Biochemist: The target is a protein N-acetyltransferase of the RimJ/RimL family, from Chitinibacteraceae, and the binder is a nanobody.

Target sequence: MIPSLATPRLTLNAFTPADGPRVEHLAGAFEIADTTLSIPHPYPAGAAVEWIAGHADAWAGQRQLCLAIRLRDSGELIGACGYPQLQMGHQAEIGFWIGAPYWGQGYATEAAQALVDHAFATLDLRRVHAWHLARNPASGRVQQKIGLQPEGMRRQHVVKWEKAENVVMYGLLREEWLALRASR

Starting nanobody: QVQLQESGGGLVQAGGSLRLSCAASRSLSNIRFNNWYRQPPGMQRELVATINFNGRIEYADSVKGRFTISRDRARNTVYLQMNSLKPEDTGVYYCNALVLNKEKGTYDDYWGQGTQVTVSS

Computed backbone of the complex, before any changes:
């Protein structure tokens, strides 16, 4: 079963088909697609429900984890997070997006921290990693706040809208994460 | 309120041995990690040894080969056998348990109060 995680302000849990229109609305904003690789723009009608329908199998197959980010008090969906790539016994990529109206409130950091904790404490992974487009430094600040360390820049590493983009890479090892918890 | 209680600290000569114990005040379910940390004088707390729910064990490089972590699940007690002690091993030793709260979906840390280990030259 897809896990449910909690933070002081957030519940991170499975999407339902009823979330489809909300995902399309929030992820359909240009600002979301512009700073991610896999979110389409324009967002096709019905695509969110199809995407949600695949989540249980992706988790059961140990390939991906996809969680809705919800405000704890209202249940309102404000974004998504998870492991876009999961290698059980080894590592997870972490990824997230927050709907534009909810930016600047630390929600991305809070959700990402919960994913890192789950990766190490429940999945017993050896490392987590993340990346962002070089032109999106806000994501880098989130990754540093949760303790990921820079691992360099890969030049022209991805192609987005027919333009080669540099990416900045981050990682965190299990023993580094354990050490960070001692100082929290 | 669960408390972890360390015991077995004290003063020892360099080259000596100590065995620390960490007992829980009551049973804890869903423990993900049992950890030993230490805080040397004037320094930050640092990880010494860890054993997780799968039985995987890791040591800080500075203690590898000299220290051994073990666990008695039936007694909810974790041990740290410390051999070939050096003055650099002096510090307050803390045990820690990281526990999954399945109902809330959170991870809780439980800490002991610490036990002093002093290694004289």
């Amino acid at each position: 079963m897809i896990p449910s995680l909690a933070t002081p302000r957030l519940t991170l849990n499975a999407f339902t088909p009823a979330d489809g229109p909300r995902v399309e609305h929030l992820a359909g904003a240009f600002e979301i697609a512009d700073t991610t690789l896999s979110i389409p723009h324009p967002y096709p009608a019905g695509a969110a429900v199809e995407w949600i329908a695949g989540h249980a199998d992706a988790w059961a197959g140990q390939r991906q984890l996809c969680l809705a980010i919800r405000l704890r008090d209202s249940g309102e969906l404000i974004g998504a997070c998870g492991y876009p790539q999961l290698q059980m016994g080894h590592q997870a990529e972490i990824g997230f997006w927050i709907g534009a109206p909810y930016w600047g409130q630390g929600y991305a950091t809070e959700a990402a921290q919960a994913l890192v904790d789950h990766a190490f404490a429940t999945l017993d992974l050896r490392r987590v990693h993340a990346w962002h487009l070089a032109r999106n430094p806000a994501s880098g600040r989130v990754q540093q706040k949760i303790g990921l360390q820079p691992e360099g820049m890969r030049r022209q590493h991805v192609v987005k809208w027919e333009k080669a983009e540099n990416v900045v890479m981050y990682g965190l090892l299990r023993e580094e994460w354990l050490a960070l918890r001692a100082s929290r | 309120q669960v408390q972890l209680q360390e015991s077995g600290g004290g003063l020892v000569q360099a080259g000596g041995s100590l065995r620390l114990s960490c007992a829980a005040s009551r049973s804890l379910s869903n423990i993900r990690f049992n950890n030993w940390y230490r805080q040397p004088p004037g320094m930050q707390r640092e990880l010494v040894a860890t054993i997780n729910f799968n039985g995987r064990i890791e040591y800080a490089d500075s203690v590898k080969g000299r220290f051994t972590i073990s666990r008695d699940r039936a007694r909810n007690t974790v041990y740290l056998q410390m051999n070939s002690l050096k003055p650099e091993d002096t510090g307050v030793y803390y045990c820690n348990a990281l526990v999954l709260n399945k109902e809330k979906g959170t991870y809780d840390d439980y800490w002991g109060q610490g036990t002093q280990v002093t290694v004289s030259s």

How does the starting design sit?

Structural biologist: It lies across two target helices, one carrying D117 to T122 and the other R174 to A182. The nanobody's F33, L47, T50 and L98 cover the target's W177 and L178. Its CDR2 loop gathers around the target's D124, while CDR3 reaches the strand at A6. Numbering is sequential along each chain, with no antibody scheme. All structures and outcomes here are computed, with predicted interface scores standing in for measured affinities. Each mutant is made from, and compared with, the best design so far, called the reference.

Biochemist: What does the mutant N52->R/E58->Q do? In CDR2, N52 hydrogen-bonds to the target's D124, and E58 forms a salt bridge with its R174 while lying near the acidic E175.

Structural biologist: It ranks about level with the start, which stays the reference. R52 makes a salt bridge with D124, and Q58 hydrogen-bonds to E175. However, the bridge from position 58 to R174 is gone, and the binder's R56 loses its own to D124. The gains and losses may cancel.

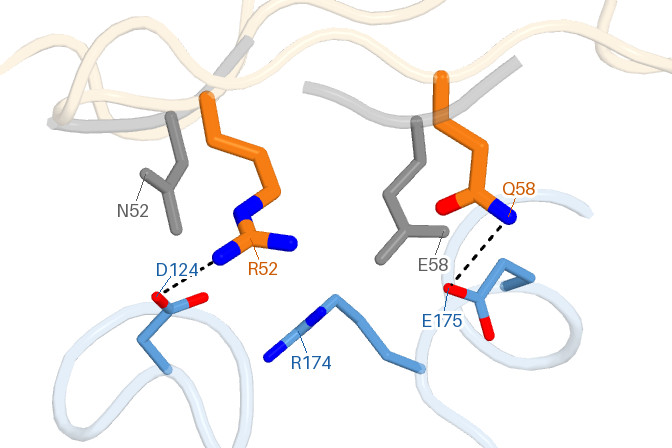
N52->R/E58->Q beside target D124, R174 and E175, with old side chains gray, new ones orange and target residues blue. Dashes in these pictures mark polar contacts in a single prediction; the discussion ignores those that don't recur across predictions.

Biochemist: And K102->T/G105->N/T106->I, in CDR3? K102 has no stable contact, G105 makes a backbone hydrogen bond with the target's A6, and T106 rests against A6.

Structural biologist: This mutant scores far above the start and becomes the reference. N105 keeps the backbone bond and adds contact with the target's S4 and L5. I106 still meets A6, and T102 stays clear of the target. Fuller coverage of the strand plausibly helps, though this comparison cannot divide the credit.

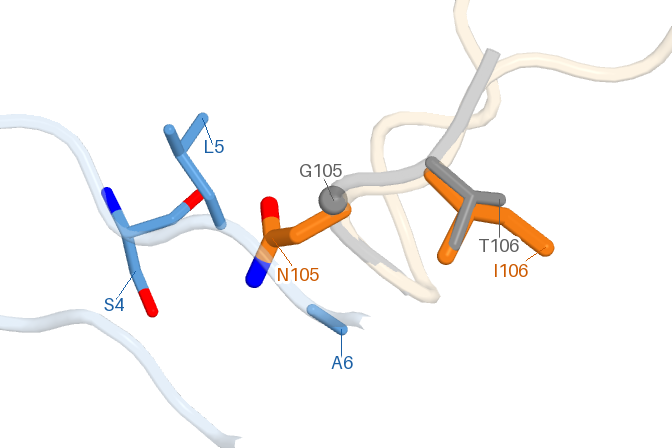
G105->N and T106->I beside target S4, L5 and A6.

Biochemist: Take R32->V/F53->N/N105->G. R32, in CDR1, hydrogen-bonds to the backbone of the target's A121 and T122. F53, in CDR2, leans on target D124, and N105 lies along the strand.

Structural biologist: It is far inferior by the score, and the prediction cannot place it reliably. Three contacting side chains shrink at once, so none can be singled out.

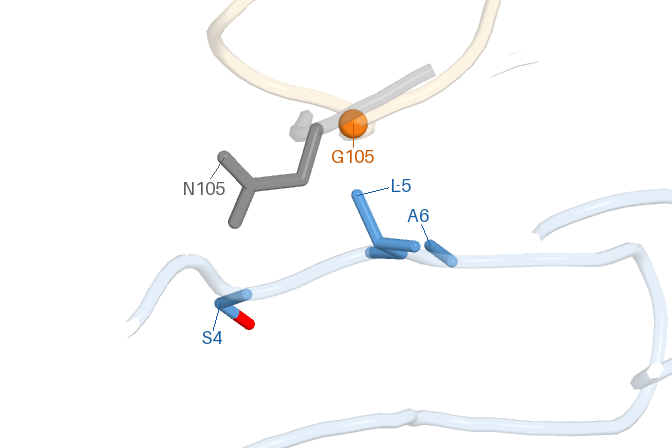
N105->G beside target S4, L5 and A6.

Biochemist: What about F53->N/E58->L, changing the ring beside the target's D124 and the acid paired with its R174?

Structural biologist: That ranks much worse, with no dependable binding geometry. Leucine can neither pair with R174 nor hydrogen-bond to E175 as glutamine did, but the substitution at 53 could also be responsible.

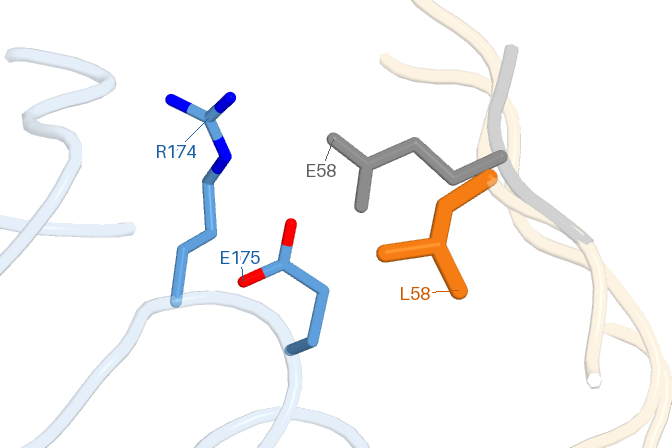
E58->L overlaid on the reference pose, near target R174 and E175.

Biochemist: How does R32->Y/N35->D/N105->M fare? R32 meets the target's A121 and T122, N35 in CDR1 just grazes its L178, and N105 touches its S4 to A6.

Structural biologist: It is predicted to diminish binding sharply, and its placement is uncertain. A new charge beside the greasy L178 could be costly, as could losing the contacts of R32 or N105.

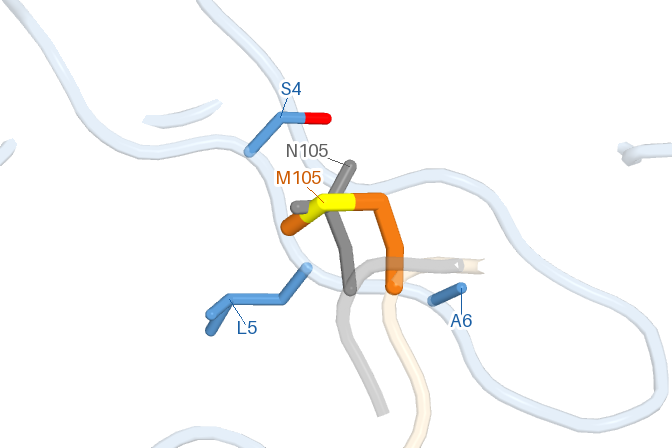
N105->M overlaid on the reference pose, near target S4, L5 and A6.

Biochemist: Consider R32->L/E58->L/Y107->E. R32 and E58 have the contacts we described. Y107, in CDR3, lies against the target's D117, H118 and A121 and hydrogen-bonds to T122.

Structural biologist: The mutant scores far below the reference, without a trustworthy pose. All three polar interactions are put at risk, and glutamate would bring negative charge toward the target's D117.

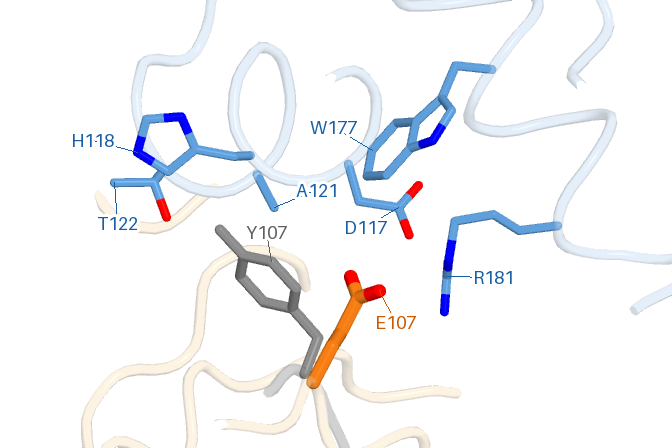
Y107->E overlaid on the reference pose, near target D117, H118, A121 and T122.

Biochemist: And E58->L/E103->S/Y107->E? E58 pairs with the target's R174 and Y107 covers the helix at A121, while E103 in CDR3 has no lasting contact.

Structural biologist: It also ranks far worse and finds no settled position. R32 is intact here, so suspicion falls on the two shared substitutions, without separating them.

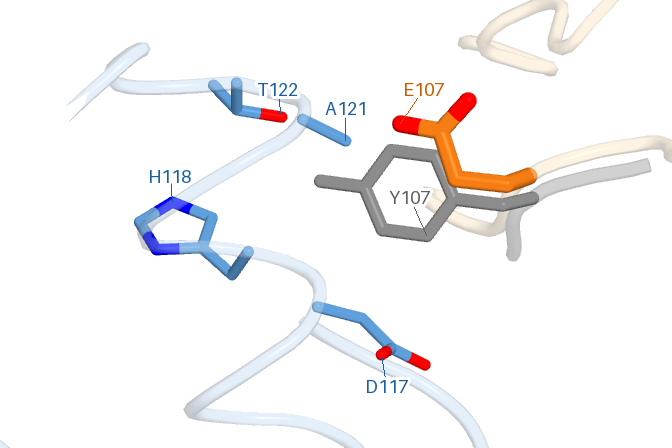
Y107->E overlaid on the reference pose, beside target D117, H118, A121 and T122.

Biochemist: What happens with K104->L/Y107->N? K104, in CDR3, only brushes the target's A6, and Y107 spans D117 to T122.

Structural biologist: By the score it is greatly inferior, and the complex is too uncertain to read. Asparagine is neutral but small, so losing the ring's broad surface may matter even without an added acid. K104->L remains a possible cause.

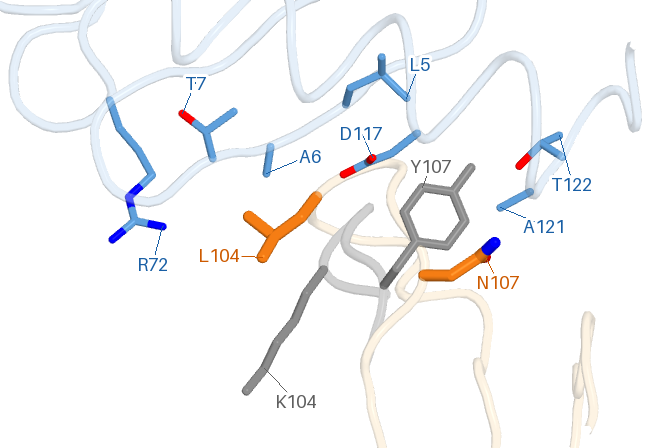
K104->L/Y107->N overlaid on the reference pose, near target A6, D117, A121 and T122.

Biochemist: How about N96->E/Y107->L? N96, in CDR3, makes glancing contact with the target's R181, and Y107 again starts against the helix at A121.

Structural biologist: Predicted binding diminishes steeply, with no reliable pose. Leucine is hydrophobic but lacks tyrosine's flat ring and hydroxyl. The pattern suggests Y107 matters, although each replacement comes with other substitutions.

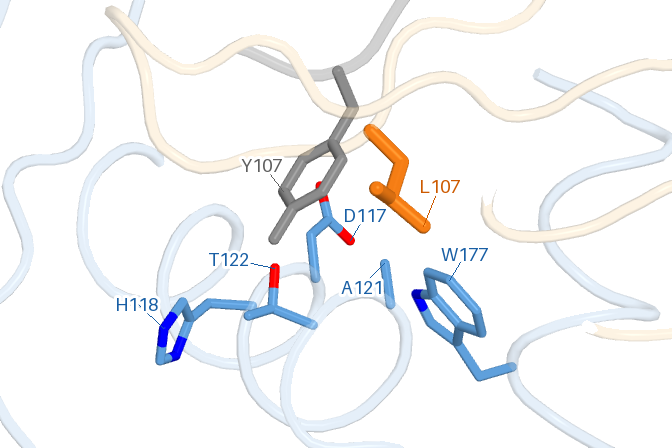
Y107->L overlaid on the reference pose, near target D117, H118, A121 and T122.

Biochemist: What does F33->Y do alone? In the reference, this CDR1 ring touches the target's A121, W177 and L178.

Structural biologist: It ranks better and is carried forward as the reference. Y33 keeps the contacts with W177 and L178, as suits an aromatic ring on a hydrophobic patch, but loses the one with A121. No new hydrogen bond appears, so the contacts do not explain the gain.

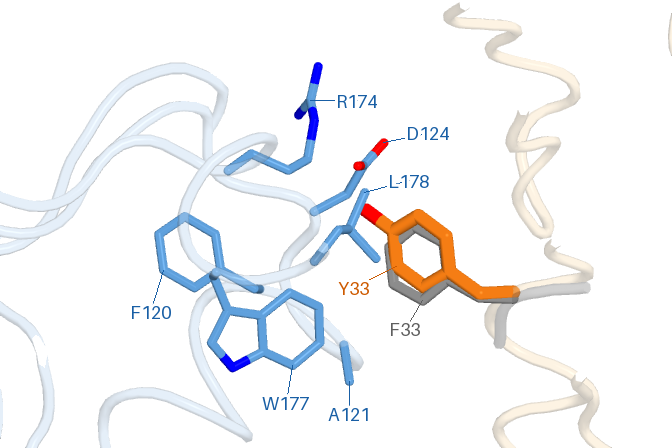
F33->Y among target F120, A121, D124, R174, W177 and L178.

Biochemist: And T50->V/D109->Q? T50, in CDR2, sits against the target's L178, and D109, in CDR3, forms a salt bridge with its R181.

Structural biologist: This one scores well below the reference, a large drop, and cannot be positioned with confidence. Valine is about the size of threonine, whereas glutamine removes the charge that pairs with R181. The lost bridge is the likelier cause, but it is not isolated.

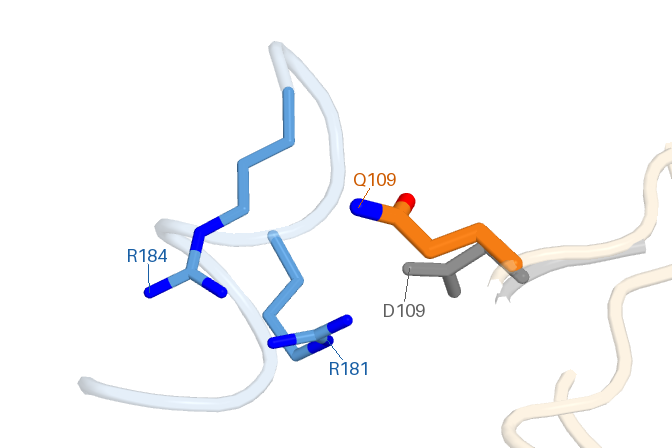
D109->Q overlaid on the reference pose, near target R181 and R184.

Biochemist: What about F53->L, at the ring that leans on the target's D124?

Structural biologist: It is far inferior by the score. L53 makes no persistent contact, and the binder's N54 loses its hydrogen bond to D124. Meanwhile Y33 gains bonds to D124 and the backbone of the target's F120. The interface rearranges, but these exchanges do not clearly account for so large a drop.

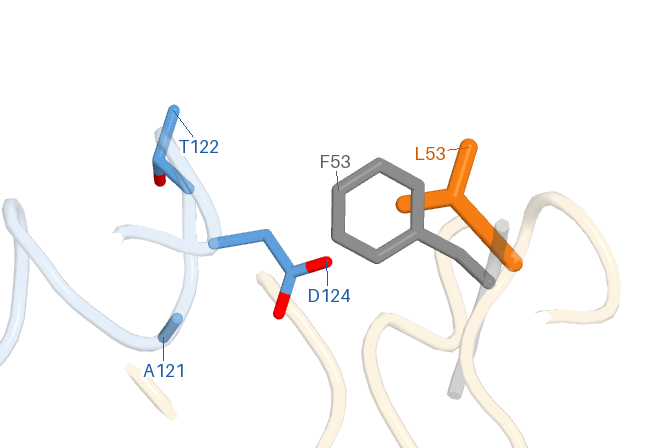
F53->L beside target A121, T122 and D124.

Biochemist: Take N52->I, at the residue that hydrogen-bonds to the target's D124.

Structural biologist: That is predicted to diminish binding greatly. I52 still touches D124 but cannot bond to it. The binder's T50 also loses contact with the target's L178, although Y33 gains contacts with F120 and A121. Since arginine was tolerated at 52 alongside E58->Q, the carboxylate probably needs a polar partner here.

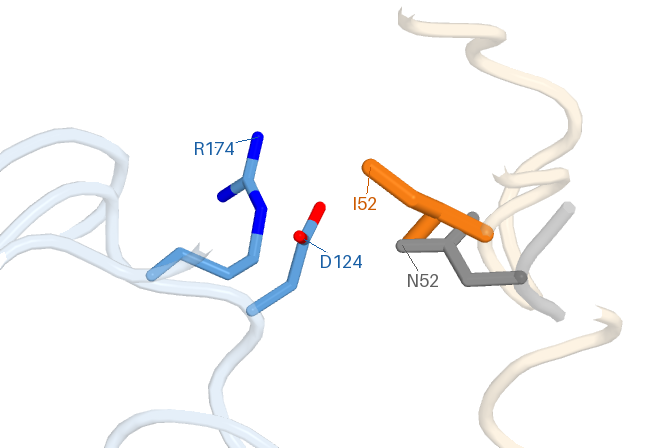
N52->I beside target D124 and R174.

Biochemist: What does N105->G do by itself? N105 touches the target's S4 and L5 and makes the backbone bond with A6.

Structural biologist: The mutant ranks much worse. Glycine keeps the backbone bond but loses the S4 and L5 contacts, and a new contact between the binder's F53 and the target's T122 does not compensate. This isolates a contribution from asparagine, probably through covering the strand and perhaps through making the loop less flexible.

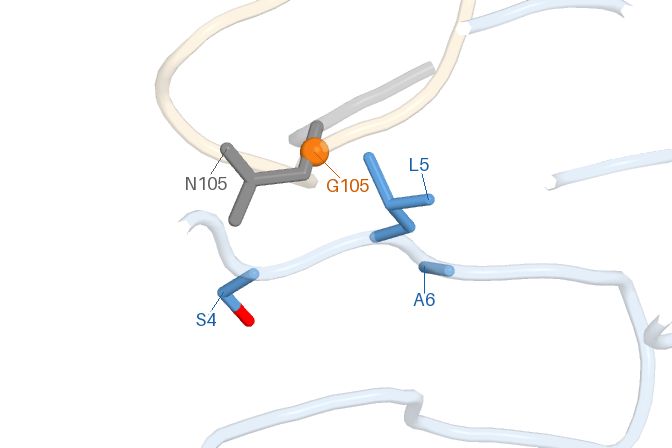
N105->G against target S4, L5 and A6.

Biochemist: And R32->K/T50->A? R32 touches the target's A121 and bonds to the backbone there and at T122, while T50 meets its L178.

Structural biologist: The pair is superior by the score and becomes the reference. K32 stays against A121 without the hydrogen bonds, so those appear dispensable. A50 still touches L178. The binder's F53 now reaches the target's T122, and E58 reaches L178. Smaller side chains may let the surfaces settle together, but neither substitution can take the credit alone.

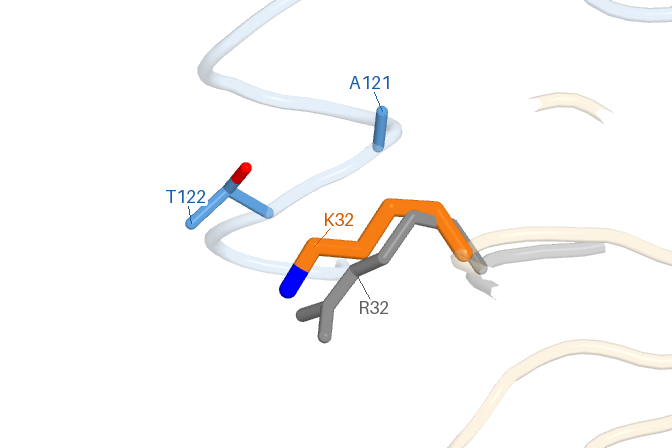
R32->K beside target A121 and T122.

Biochemist: How does F53->G fare, with that ring now touching the target's T122 and D124?

Structural biologist: It scores about the same, and the reference keeps F53. G53 has no stable contact, N54 loses its bond to D124, and E58 leaves the target's L178. So the ring is not essential in this background. Leucine lost the same N54 bond in an earlier reference and ranked far worse, a difference the contacts leave unexplained.

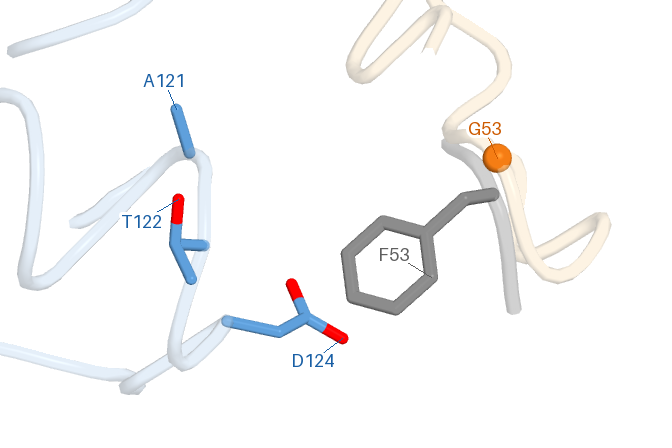
F53->G beside target A121, T122 and D124.

Biochemist: Consider Y33->G/R56->E/N105->P. Y33 covers the target's W177 and L178. R56, in CDR2, forms a salt bridge with target D124, close to R126 and R174, and N105 lies along the strand.

Structural biologist: It scores far below the reference, and no credible pose emerges. Any of the three could be responsible. Glycine removes the ring, glutamate would face the acidic D124, and proline lacks the backbone NH that strand pairing often uses.

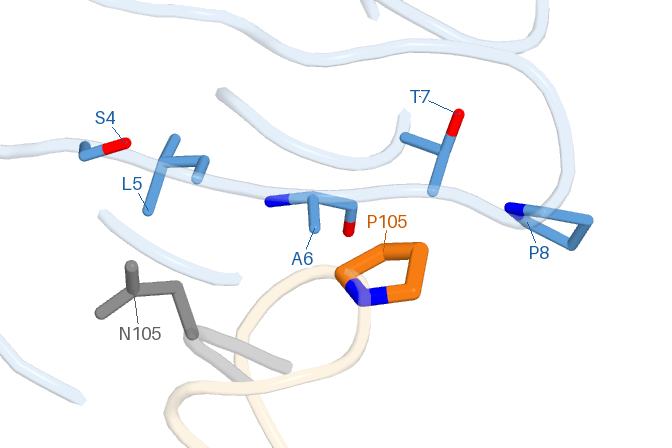
N105->P overlaid on the reference pose, near target S4, L5 and A6.

Biochemist: What about L98->D? This CDR3 leucine nestles against the target's W177 and R181.

Structural biologist: It is predicted to diminish binding heavily, and the nanobody's position becomes uncertain. Although R181 is positive, this site seems to need nonpolar surface against the tryptophan and arginine side chains. Burying a carboxylate there would probably be costly.

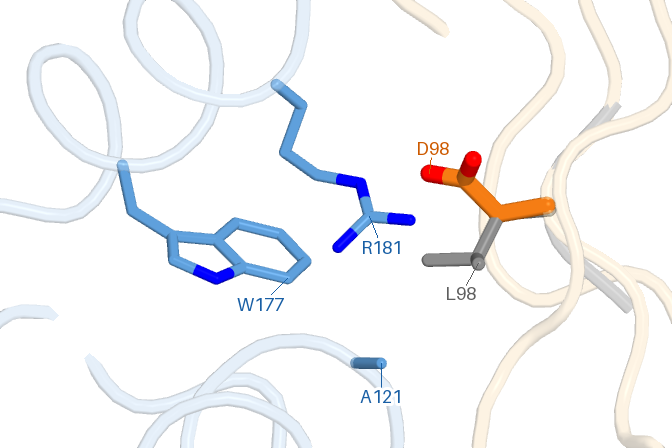
L98->D overlaid on the reference pose, near target A121, W177 and R181.

Biochemist: Which design comes out best overall?

Structural biologist: The one carrying R32->K/F33->Y/T50->A/K102->T/G105->N/T106->I. It ranks far better than the start, and its interface is predicted with confidence.

Final nanobody: QVQLQESGGGLVQAGGSLRLSCAASRSLSNIKYNNWYRQPPGMQRELVAAINFNGRIEYADSVKGRFTISRDRARNTVYLQMNSLKPEDTGVYYCNALVLNTEKNIYDDYWGQGTQVTVSS

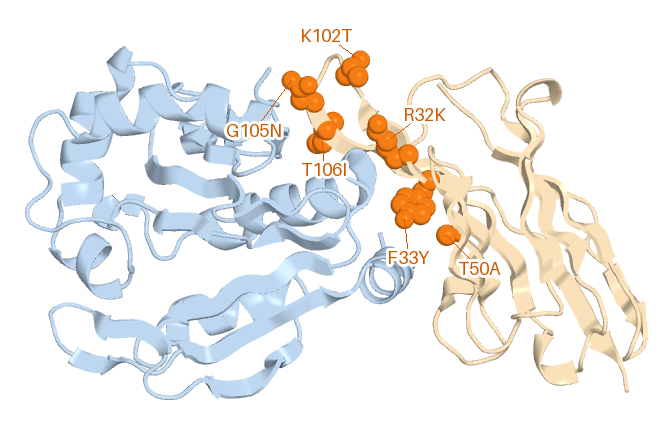
The whole final complex, with the target pale blue, the binder pale orange and side chains that differ from the start as orange spheres.

Biochemist: So what does this target want from a binder?

Structural biologist: The predictions favor nonpolar cover for the target's W177 and L178, with tyrosine at binder position 33 and leucine at 98. They favor a polar partner at 52 for the target's D124, and asparagine over glycine at 105 against its S4 to A6 strand. Lysine at 32 and alanine at 50 are favored as a pair.

The evidence is less direct for keeping Y107 against the helix at A121, and for the salt bridges from binder R56, E58 and D109 to target D124, R174 and R181, respectively. Those positions change only in combination, and one mutant loses the first two bridges without penalty while gaining other polar contacts. Framework residues Y37, R45, L47 and W111 also meet the target around L178 and A182, but are untested.

The predictions argue against an acid at 98, a hydrophobic side chain such as isoleucine at 52, glycine at 105 and leucine at 53, even though glycine at 53 is tolerated.